Designing a minibinder against the ribonuclease P protein component

The target was the ribonuclease P protein component from the Bacteroidota/Chlorobiota group.

Target sequence: MNITPITGFGVFRSVLQNGIRTTVGPVGLTVCIAPGPTDSIRIGVGIGKRFARRATARSRMRRLLRESVRMLLPVYEEVLLKIRVDAIVILWKSNLNRAADIRLQDVFPCVKAAFDVSMQRLSRHADPQNV

Starting minibinder sequence: SAEEYKELFEEIMEDIREMKKEANEEQREELSDIAKIVEEVYNEFGDTPEGFEKLRKLREKLLDIFVDIVVEMMEEEEEEQ

Computed backbone of the complex, before any changes:
């Protein structure tokens, strides 16, 4: 499975506008499904200014989100390929009162929880007769 | 290579054009300033290591702006609902 960053504005916007959204705690996870088989996934991350006013805090959160996703994608590879996920955007939606204090161990479980919920929902829609 | 350099430049300029459609006045002005610098770097340095490095730094700055634009759009849509 090939993993690339979303570097284009249009792709980032399209995923957020058209994708299937799941919100779990502080994490908004939006997933796009390809019309045919794919072996690559585009990943985008973000955090709004209302949650972190300083640019350095937003940059730090984006790095933690990217690292969390990079660690999780291998775990979900079979499901992602079966569903044909070709893009994912992760948004952090909680205030960063002390950005210097937040660490990967604070972020990763939240991202994992959102992935678990999203993948379970998408897998059930792919095979609804087994519910 | 000259082809990779041209592709990088064209990707950056296309992103700026698309972002301006959604940007507010302040963001549009910032994007116009970046676009001017990207064009100057592309024409002045060519496909040298210095040219690639400068374009990549400008792209990094651009990515932060486009994330802010898109996330602001999404937050406004959520508030309206």
């Amino acid at each position: 499975m090939n993993i690339t960053p979303i570097t284009g504005f249009g792709v980032f916007r399209s995923v957020l506008q058209n994708g299937i959204r799941t919100t779990v705690g502080p994490v908004g996870l939006t997933v796009c499904i390809a019309p045919g088989p794919t072996d690559s996934i585009r990943i985008g991350v973000g955090i709004g200014k209302r949650f972190a006013r300083r640019a350095t805090a937003r940059s730090r959160m984006r790095r933690l989100l990217r690292e969390s996703v990079r660690m999780l994608l291998p775990v979900y590879e079979e499901v992602l390929l079966k569903i044909r996920v070709d893009a994912i955007v992760i948004l952090w939606k909680s205030n960063l009162n002390r950005a210097a204090d937040i660490r990967l161990q604070d972020v990763f479980p939240c991202v994992k929880a959102a992935f678990d919920v999203s993948m379970q929902r998408l897998s059930r829609h792919a095979d609804p007769q087994n519910v | 290579s000259a082809e990779e350099y041209k592709e990088l430049f064209e990707e950056i300029m296309e992103d700026i054009r698309e972002m301006k459609k959604e940007a507010n006045e302040e963001q549009r002005e910032e994007l116009s300033d970046i676009a001017k610098i990207v064009e100057e770097v592309y024409n002045e340095f060519g496909d040298t290591p210095e040219g690639f490095e400068k374009l990549r730094k400008l792209r990094e700055k651009l990515l932060d702006i486009f994330v802010d634009i898109v996330v602001e759009m999404m937050e406004e849509e959520e508030e309206e609902q």

Binding was never measured, and every structure and outcome described here came from a model's predictions.

The first variant carried F66L, which was predicted to loosen the binder's hold on the target. In the starting design, Phe66 on the binder's third helix lay against the target's Thr7, Phe9 and Phe12. Leucine kept the hydrophobic character without the ring, but the model could not place this variant reliably, so no new contacts could be read from it. The starting design remained the running best.

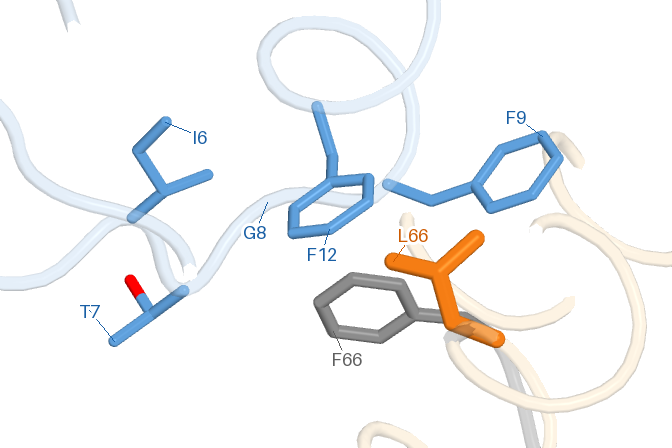
F66L, overlaid on the earlier design's pose near the target's Thr7, Phe9 and Phe12, with the old side chain gray, the new one orange and target residues blue. Only one of the repeated predictions is pictured each time, with dashes for its possible hydrogen bonds; the text follows the consensus of the predictions, so the two can differ.

Once D64Y was in the sequence, predicted affinity was about the same. Asp64, on the third helix, had formed a salt bridge with the target's Arg62, whereas tyrosine simply rested against that arginine. The binder's Asp68 also lost its bridge to the target's Lys49. The ring's contact may have made up for the missing charge pairing, but the edit was not kept.

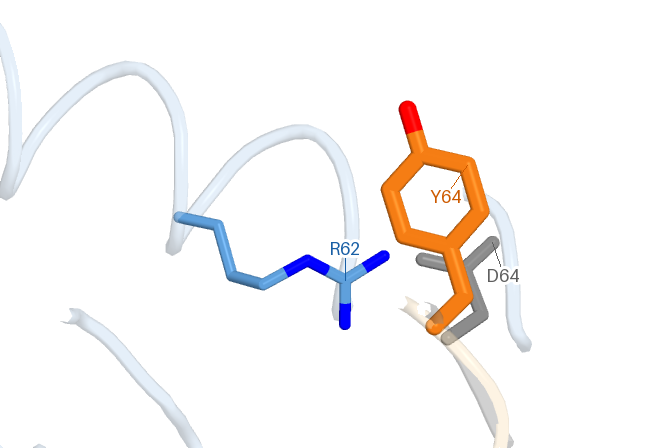
D64Y beside the target's Arg62.

From what the model said, E72V likely had little effect on binding. Neither glutamate nor valine at this third-helix position touched the target consistently. Nearby, the binder's Asp68 gained a hydrogen bond to the backbone of the target's Lys49, while the binder's Ile69 lost contact with the target's Phe9. The running best stood.

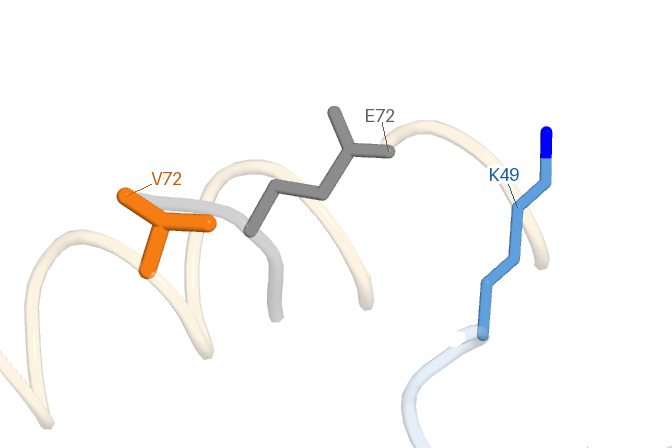
E72V with the target's Lys49.

Introduced into the binder, F66G improved the predicted affinity. The ring that had met the target's Thr7, Phe9 and Phe12 was gone, and glycine only grazed Phe9. The binder's Arg59 now lay against the target's Thr7 and hydrogen-bonded to its backbone, although the bridge from the binder's Asp68 to the target's Lys49 was lost. Since leucine had fared worse, this was no simple trend with size. Removing the side chain altogether may have let the helix settle differently against the target's loop. This variant became the running best.

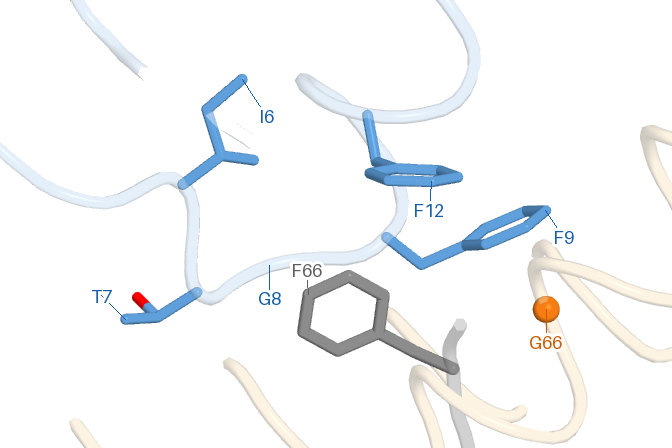
F66G near the target's Thr7, Gly8, Phe9 and Phe12.

With V67F and V70M both present on the third helix, the modelled hold weakened. Phe67 met the target's Phe12 and Gly46, just as valine had. Met70 kept the target's Phe9 and Leu16 but exchanged Arg13 for Phe12. The binder's Lys21 came close to the target's like-charged Arg13, and the binder's Arg59 no longer rested on the target's Thr7. The bulkier pair may have shifted the fit, though neither edit could be singled out. Both were dropped.

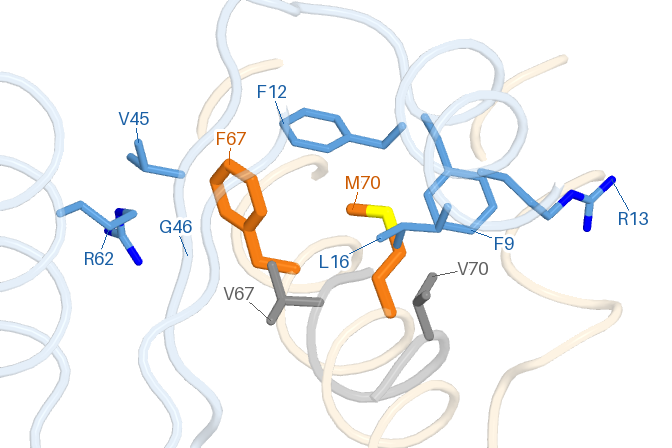
V67F and V70M among the target's Phe9, Phe12, Arg13, Leu16 and Gly46.

After L63W entered the sequence, computed affinity was essentially unchanged. Leu63, on the third helix, touched the target's Thr7 and Phe12, and tryptophan kept these while also reaching Gly8. The site apparently had room for a large hydrophobic side chain without rewarding the extra bulk, and leucine stayed.

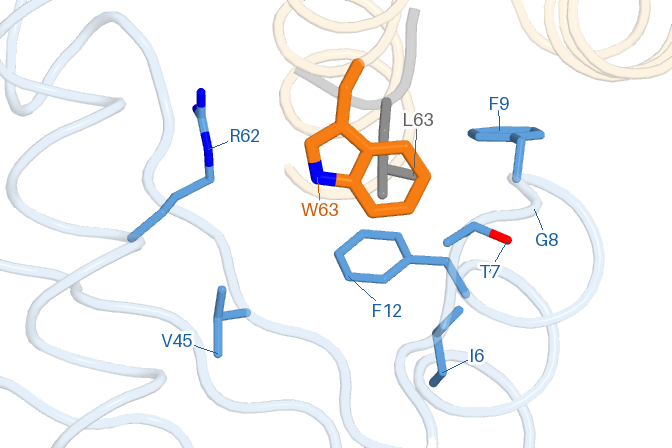
L63W beside the target's Thr7, Gly8 and Phe12.

According to the model, L63H likely diminished binding. Histidine left the target's Thr7 and Phe12 to lie against Ile6 and hydrogen-bond to its backbone. The binder's Glu22 gained contact with the target's Phe9, and the binder's Glu72 paired with the target's Lys49. However, the binder's Asp15 no longer nestled against the target's Gly8 and Phe9, and the binder's Arg59 lost its backbone hydrogen bond. The new contacts seemed a poor trade for those along the loop, and the edit was discarded.

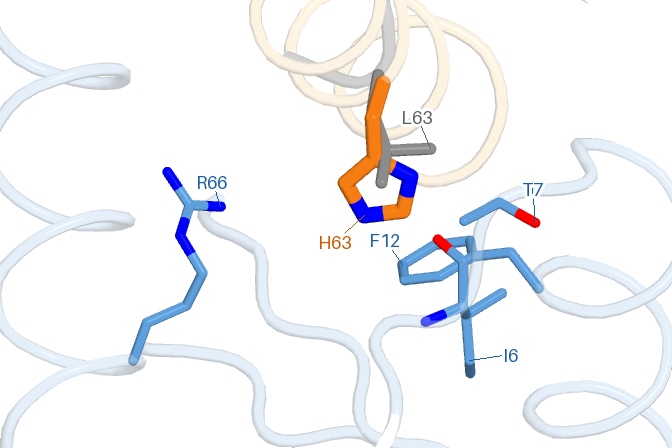
L63H near the target's Ile6, Thr7 and Phe12, with the old binder overlaid on the new pose.

Placed in the binder, E77K left the predicted affinity about where it was. Neither side chain at this late position on the third helix made a lasting contact with the target, which probably explained why reversing the charge mattered so little. The running best was unchanged.

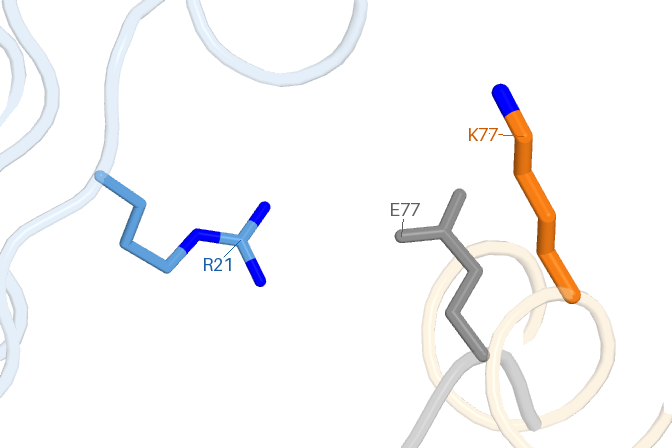
E77K with the target's Arg21.

With E30A present, the binder's grip was expected to loosen. The position lay on the second helix, and neither glutamate nor alanine engaged the target steadily, so the contacts did not explain the result. Glu30 was retained.

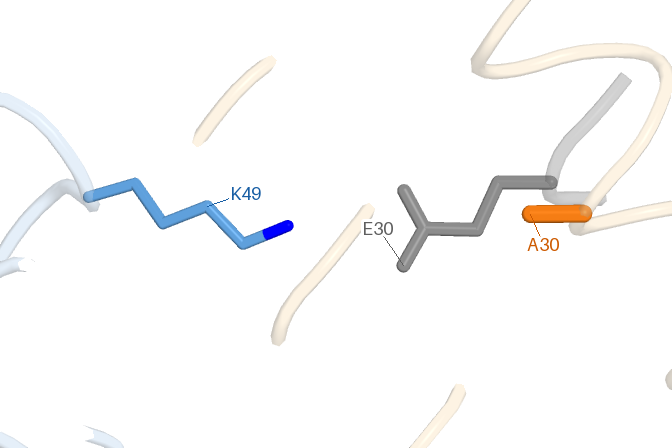
E30A with the target's Lys49.

Once E18K and L63S were in the sequence, predicted affinity was lower. On the first helix, Lys18 still touched the target's Phe9, as glutamate had. Ser63 gave up the target's Thr7 and Phe12 and merely brushed Ile6, while the binder's Asp15 no longer lay against the target's Phe9. Lost hydrophobic contact was a plausible cause, but so was a positive charge added opposite a basic surface. Neither edit was kept.

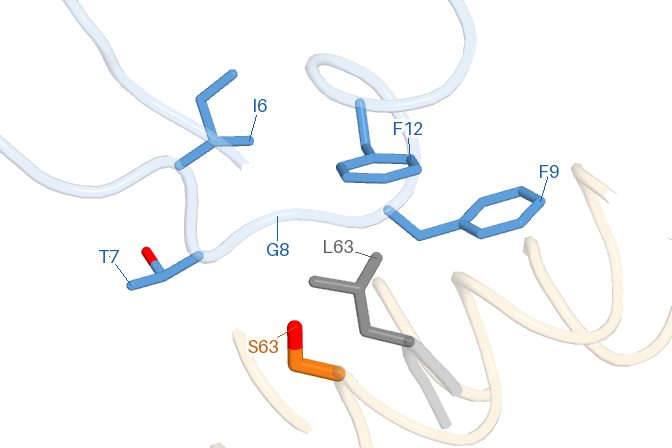
L63S near the target's Ile6, Thr7 and Phe12.

By the model's account, D15I with E77K likely reduced binding sharply. Asp15, on the first helix, had sat against the target's Gly8 and Phe9 and hydrogen-bonded to the Phe9 backbone. Isoleucine, whose side chain cannot form that bond, only skimmed the target's Thr7, and the binder's Arg59 lost its backbone bond as well. Lys77 again had no steady partner. Because E77K alone had been about neutral on this same design, D15I was the probable cause. The pair was discarded.

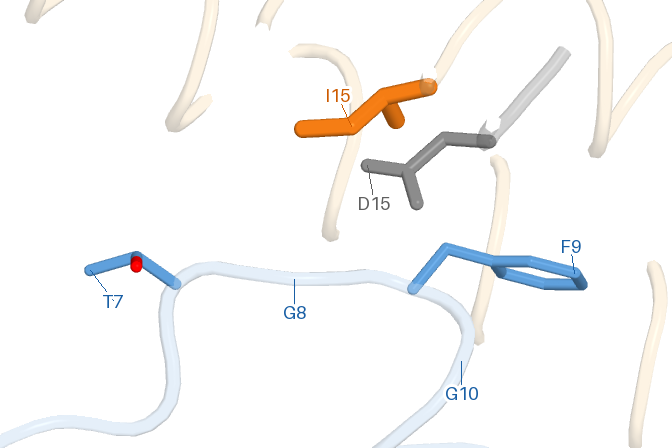
D15I beside the target's Thr7, Gly8 and Phe9.

Introduced alone, L63V compromised the predicted affinity. Where leucine had reached the target's Thr7 and Phe12, the shorter valine made only faint contact with Thr7. Taken with the tryptophan and histidine variants, this suggested that the position needed reach as well as hydrophobic character. Leu63 stayed.

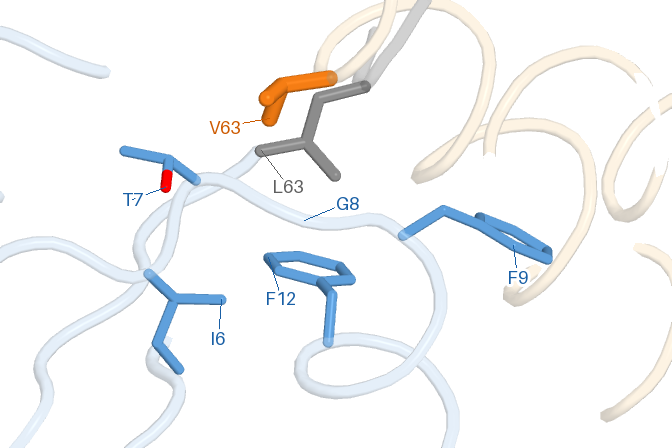
L63V near the target's Thr7 and Phe12.

With D15L and D64W together, the predicted hold was far weaker, and the model found no dependable arrangement for the complex. The edits removed both the group on the binder's Asp15 that bonded to the target's Phe9 backbone and the charge on the binder's Asp64, which in the running best bridged to the target's Arg58 and Arg62. The earlier tolerance of Tyr64 cast more suspicion on D15L, but that test had used another ring on another background. Both edits were dropped.

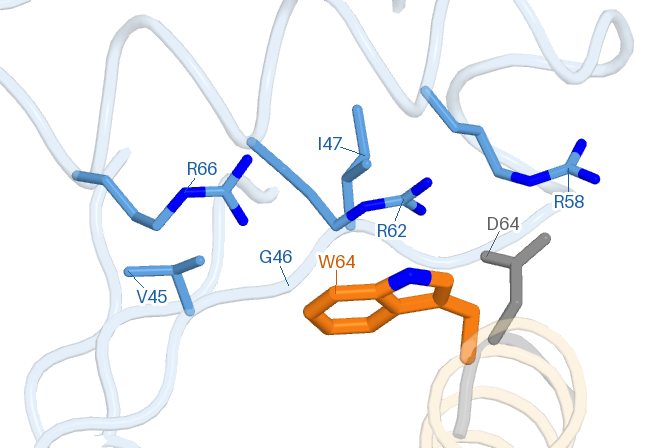
D64W near the target's Arg58, Arg62 and Arg66.

Once E75D was in place, modelled affinity fell. Glu75, toward the end of the third helix, both lay along the target's Arg50 and formed a salt bridge with it. Aspartate, shorter by a methylene, kept the bridge but lost the close side-by-side contact. Length therefore seemed to matter in addition to charge, and glutamate was retained.

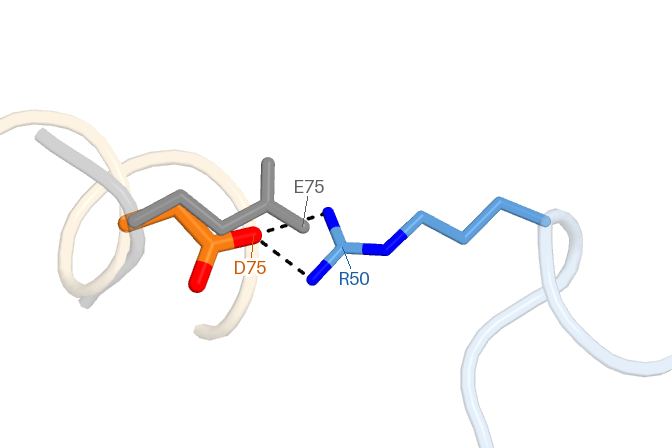
E75D beside the target's Arg50.

The model indicated that V67F with M74R likely weakened binding greatly. Phe67 kept the target's Phe12 but lost Gly46, and the binder's Leu63 picked up the target's Gly8. Met74, on the third helix, had touched the target's Leu91. Arginine instead met the target's Leu16, hydrogen-bonded to its backbone and pressed against the target's Arg21. Repulsion between the arginines could have contributed, though V67F had now appeared in two weaker variants and could not be cleared. The running best stood.

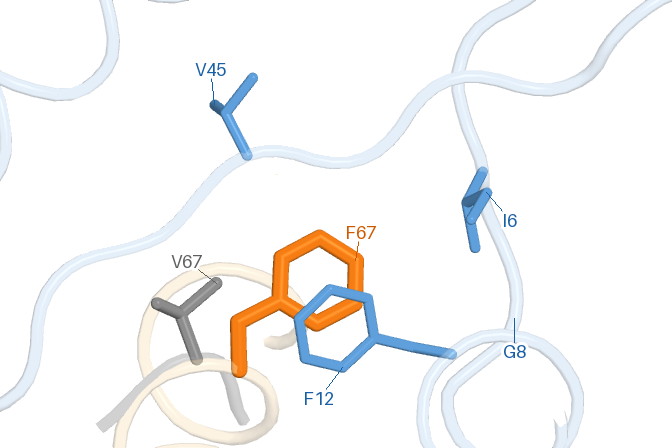
V67F near the target's Phe12 and Val45, with the old binder overlaid on the new pose.

Introduced together, D15K and D68E severely compromised the predicted affinity, leaving no trustworthy placement of the binder. Asp15 had hydrogen-bonded to the backbone of the target's Phe9, and the third helix's Asp68 to the backbone of the target's Lys49. Lysine reversed the charge at the first site and glutamate lengthened the side chain at the second, so either could have upset a closely spaced bond. Neither was carried forward.

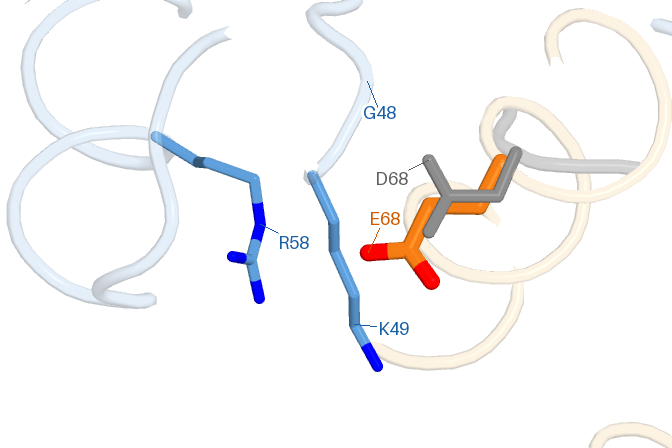
D68E, overlaid on the earlier design's pose near the target's Gly48, Lys49 and Arg58.

Provided I16V and V70I were both present, the binder's hold was predicted to tighten. Position 16, on the binder's first helix, made no steady target contact before or after. Ile70 kept valine's contacts with the target's Phe9, Arg13 and Leu16 and added Phe12. The binder's Leu63 gained the target's Phe9, while the binder's Asp15 lost the target's Gly8. Isoleucine may have filled the hydrophobic patch better, but Met70 had also reached Phe12 in a weaker variant, and I16V might have helped from within the binder. Both edits entered the running best.

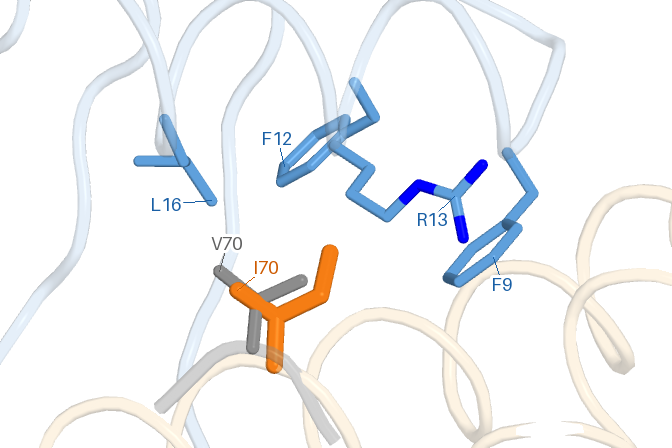
V70I against the target's Phe9, Phe12, Arg13 and Leu16.

With M19I and L63M in the sequence, computed affinity was lower. Ile19, on the first helix, touched the target's Phe9 as methionine had. Met63 kept the target's Phe9 and Phe12 but traded Thr7 for Gly8. The binder's Val67 and Ile70 lost the target's Gly46 and Phe12, respectively. These hydrophobic swaps seemed to disturb their neighbours' fit, though their separate effects were unknown. Both were dropped.

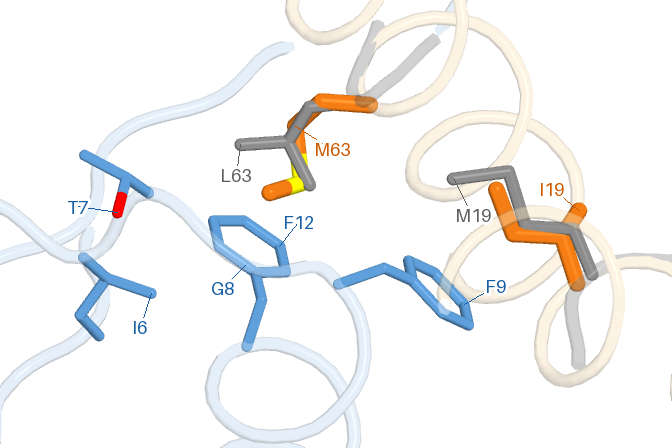
L63M and M19I near the target's Thr7, Gly8, Phe9 and Phe12.

From what the model said, D15N likely enhanced binding. Asparagine kept aspartate's hydrogen bond to the target's Phe9 backbone, added one to the Thr7 backbone, and rested against Gly8 instead of Phe9. The binder's Glu11 gained a hydrogen bond to the target's Thr7, and the binder's Glu60 came against the target's Arg62. Meanwhile, the binder's Arg59 lost its backbone bond and the binder's Leu63 lost the target's Phe9. An amide can both donate and accept hydrogen bonds, which probably suited the loop's exposed backbone in a way isoleucine, leucine and lysine could not. This variant became the running best.

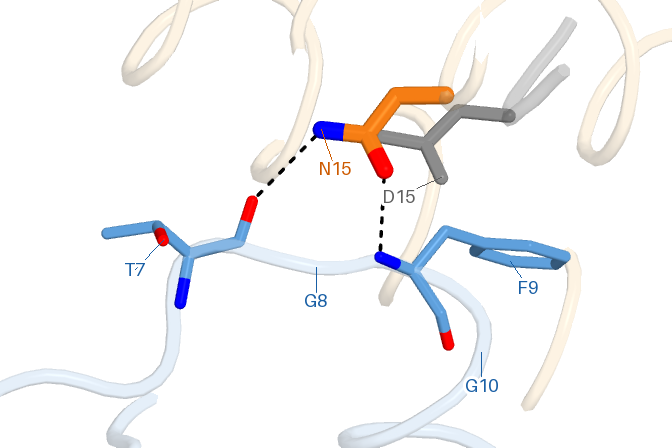
D15N beside the target's Thr7, Gly8 and Phe9.

The best design overall combined D15N, I16V, F66G and V70I. It was predicted to bind far better than the starting design, and its interface was modelled with confidence.

Final sequence: SAEEYKELFEEIMENVREMKKEANEEQREELSDIAKIVEEVYNEFGDTPEGFEKLRKLREKLLDIGVDIIVEMMEEEEEEQ

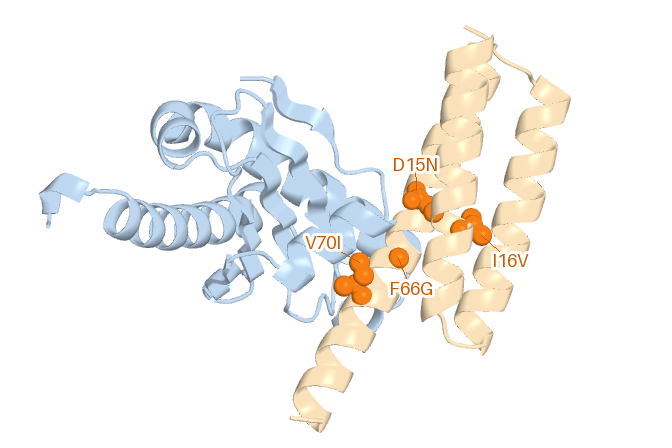
The whole final complex, with the target pale blue, the binder pale orange and side chains that differ from the start shown as orange spheres.

Along the target's stretch from Thr7 to Phe9, the predictions favored a short polar side chain at binder position 15, with asparagine the best tried and the binder's Glu11 bonding nearby. Every variant with a hydrophobic residue or lysine at 15 fared far worse, though each carried another edit too. Position 63 favored leucine and tolerated tryptophan, while valine and histidine were worth avoiding. Position 66 did best with glycine.

For the hydrophobic surface around the target's Phe9, Phe12 and Leu16, the predictions favored moderately sized aliphatic side chains: the binder's Met19, Val67 and Ile70, the last tested only alongside Val16. Phenylalanine at 67 appeared only in weaker variants.

The target's basic residues were met by acidic ones in the favored design. The binder's Glu18 and Glu22 paired with the target's Arg13, Glu60 with Arg62 and Arg66, Asp64 with Arg58 and Arg62, and Glu75 with Arg50, while the binder's Asp68 bonded to the backbone of the target's Lys49. Position 64 had tolerated tyrosine in the starting design, but position 75 preferred glutamate's full length. The predictions also argued for keeping the binder's Glu30, despite its lack of steady contacts, and for caution in placing positive charges near the target's arginines.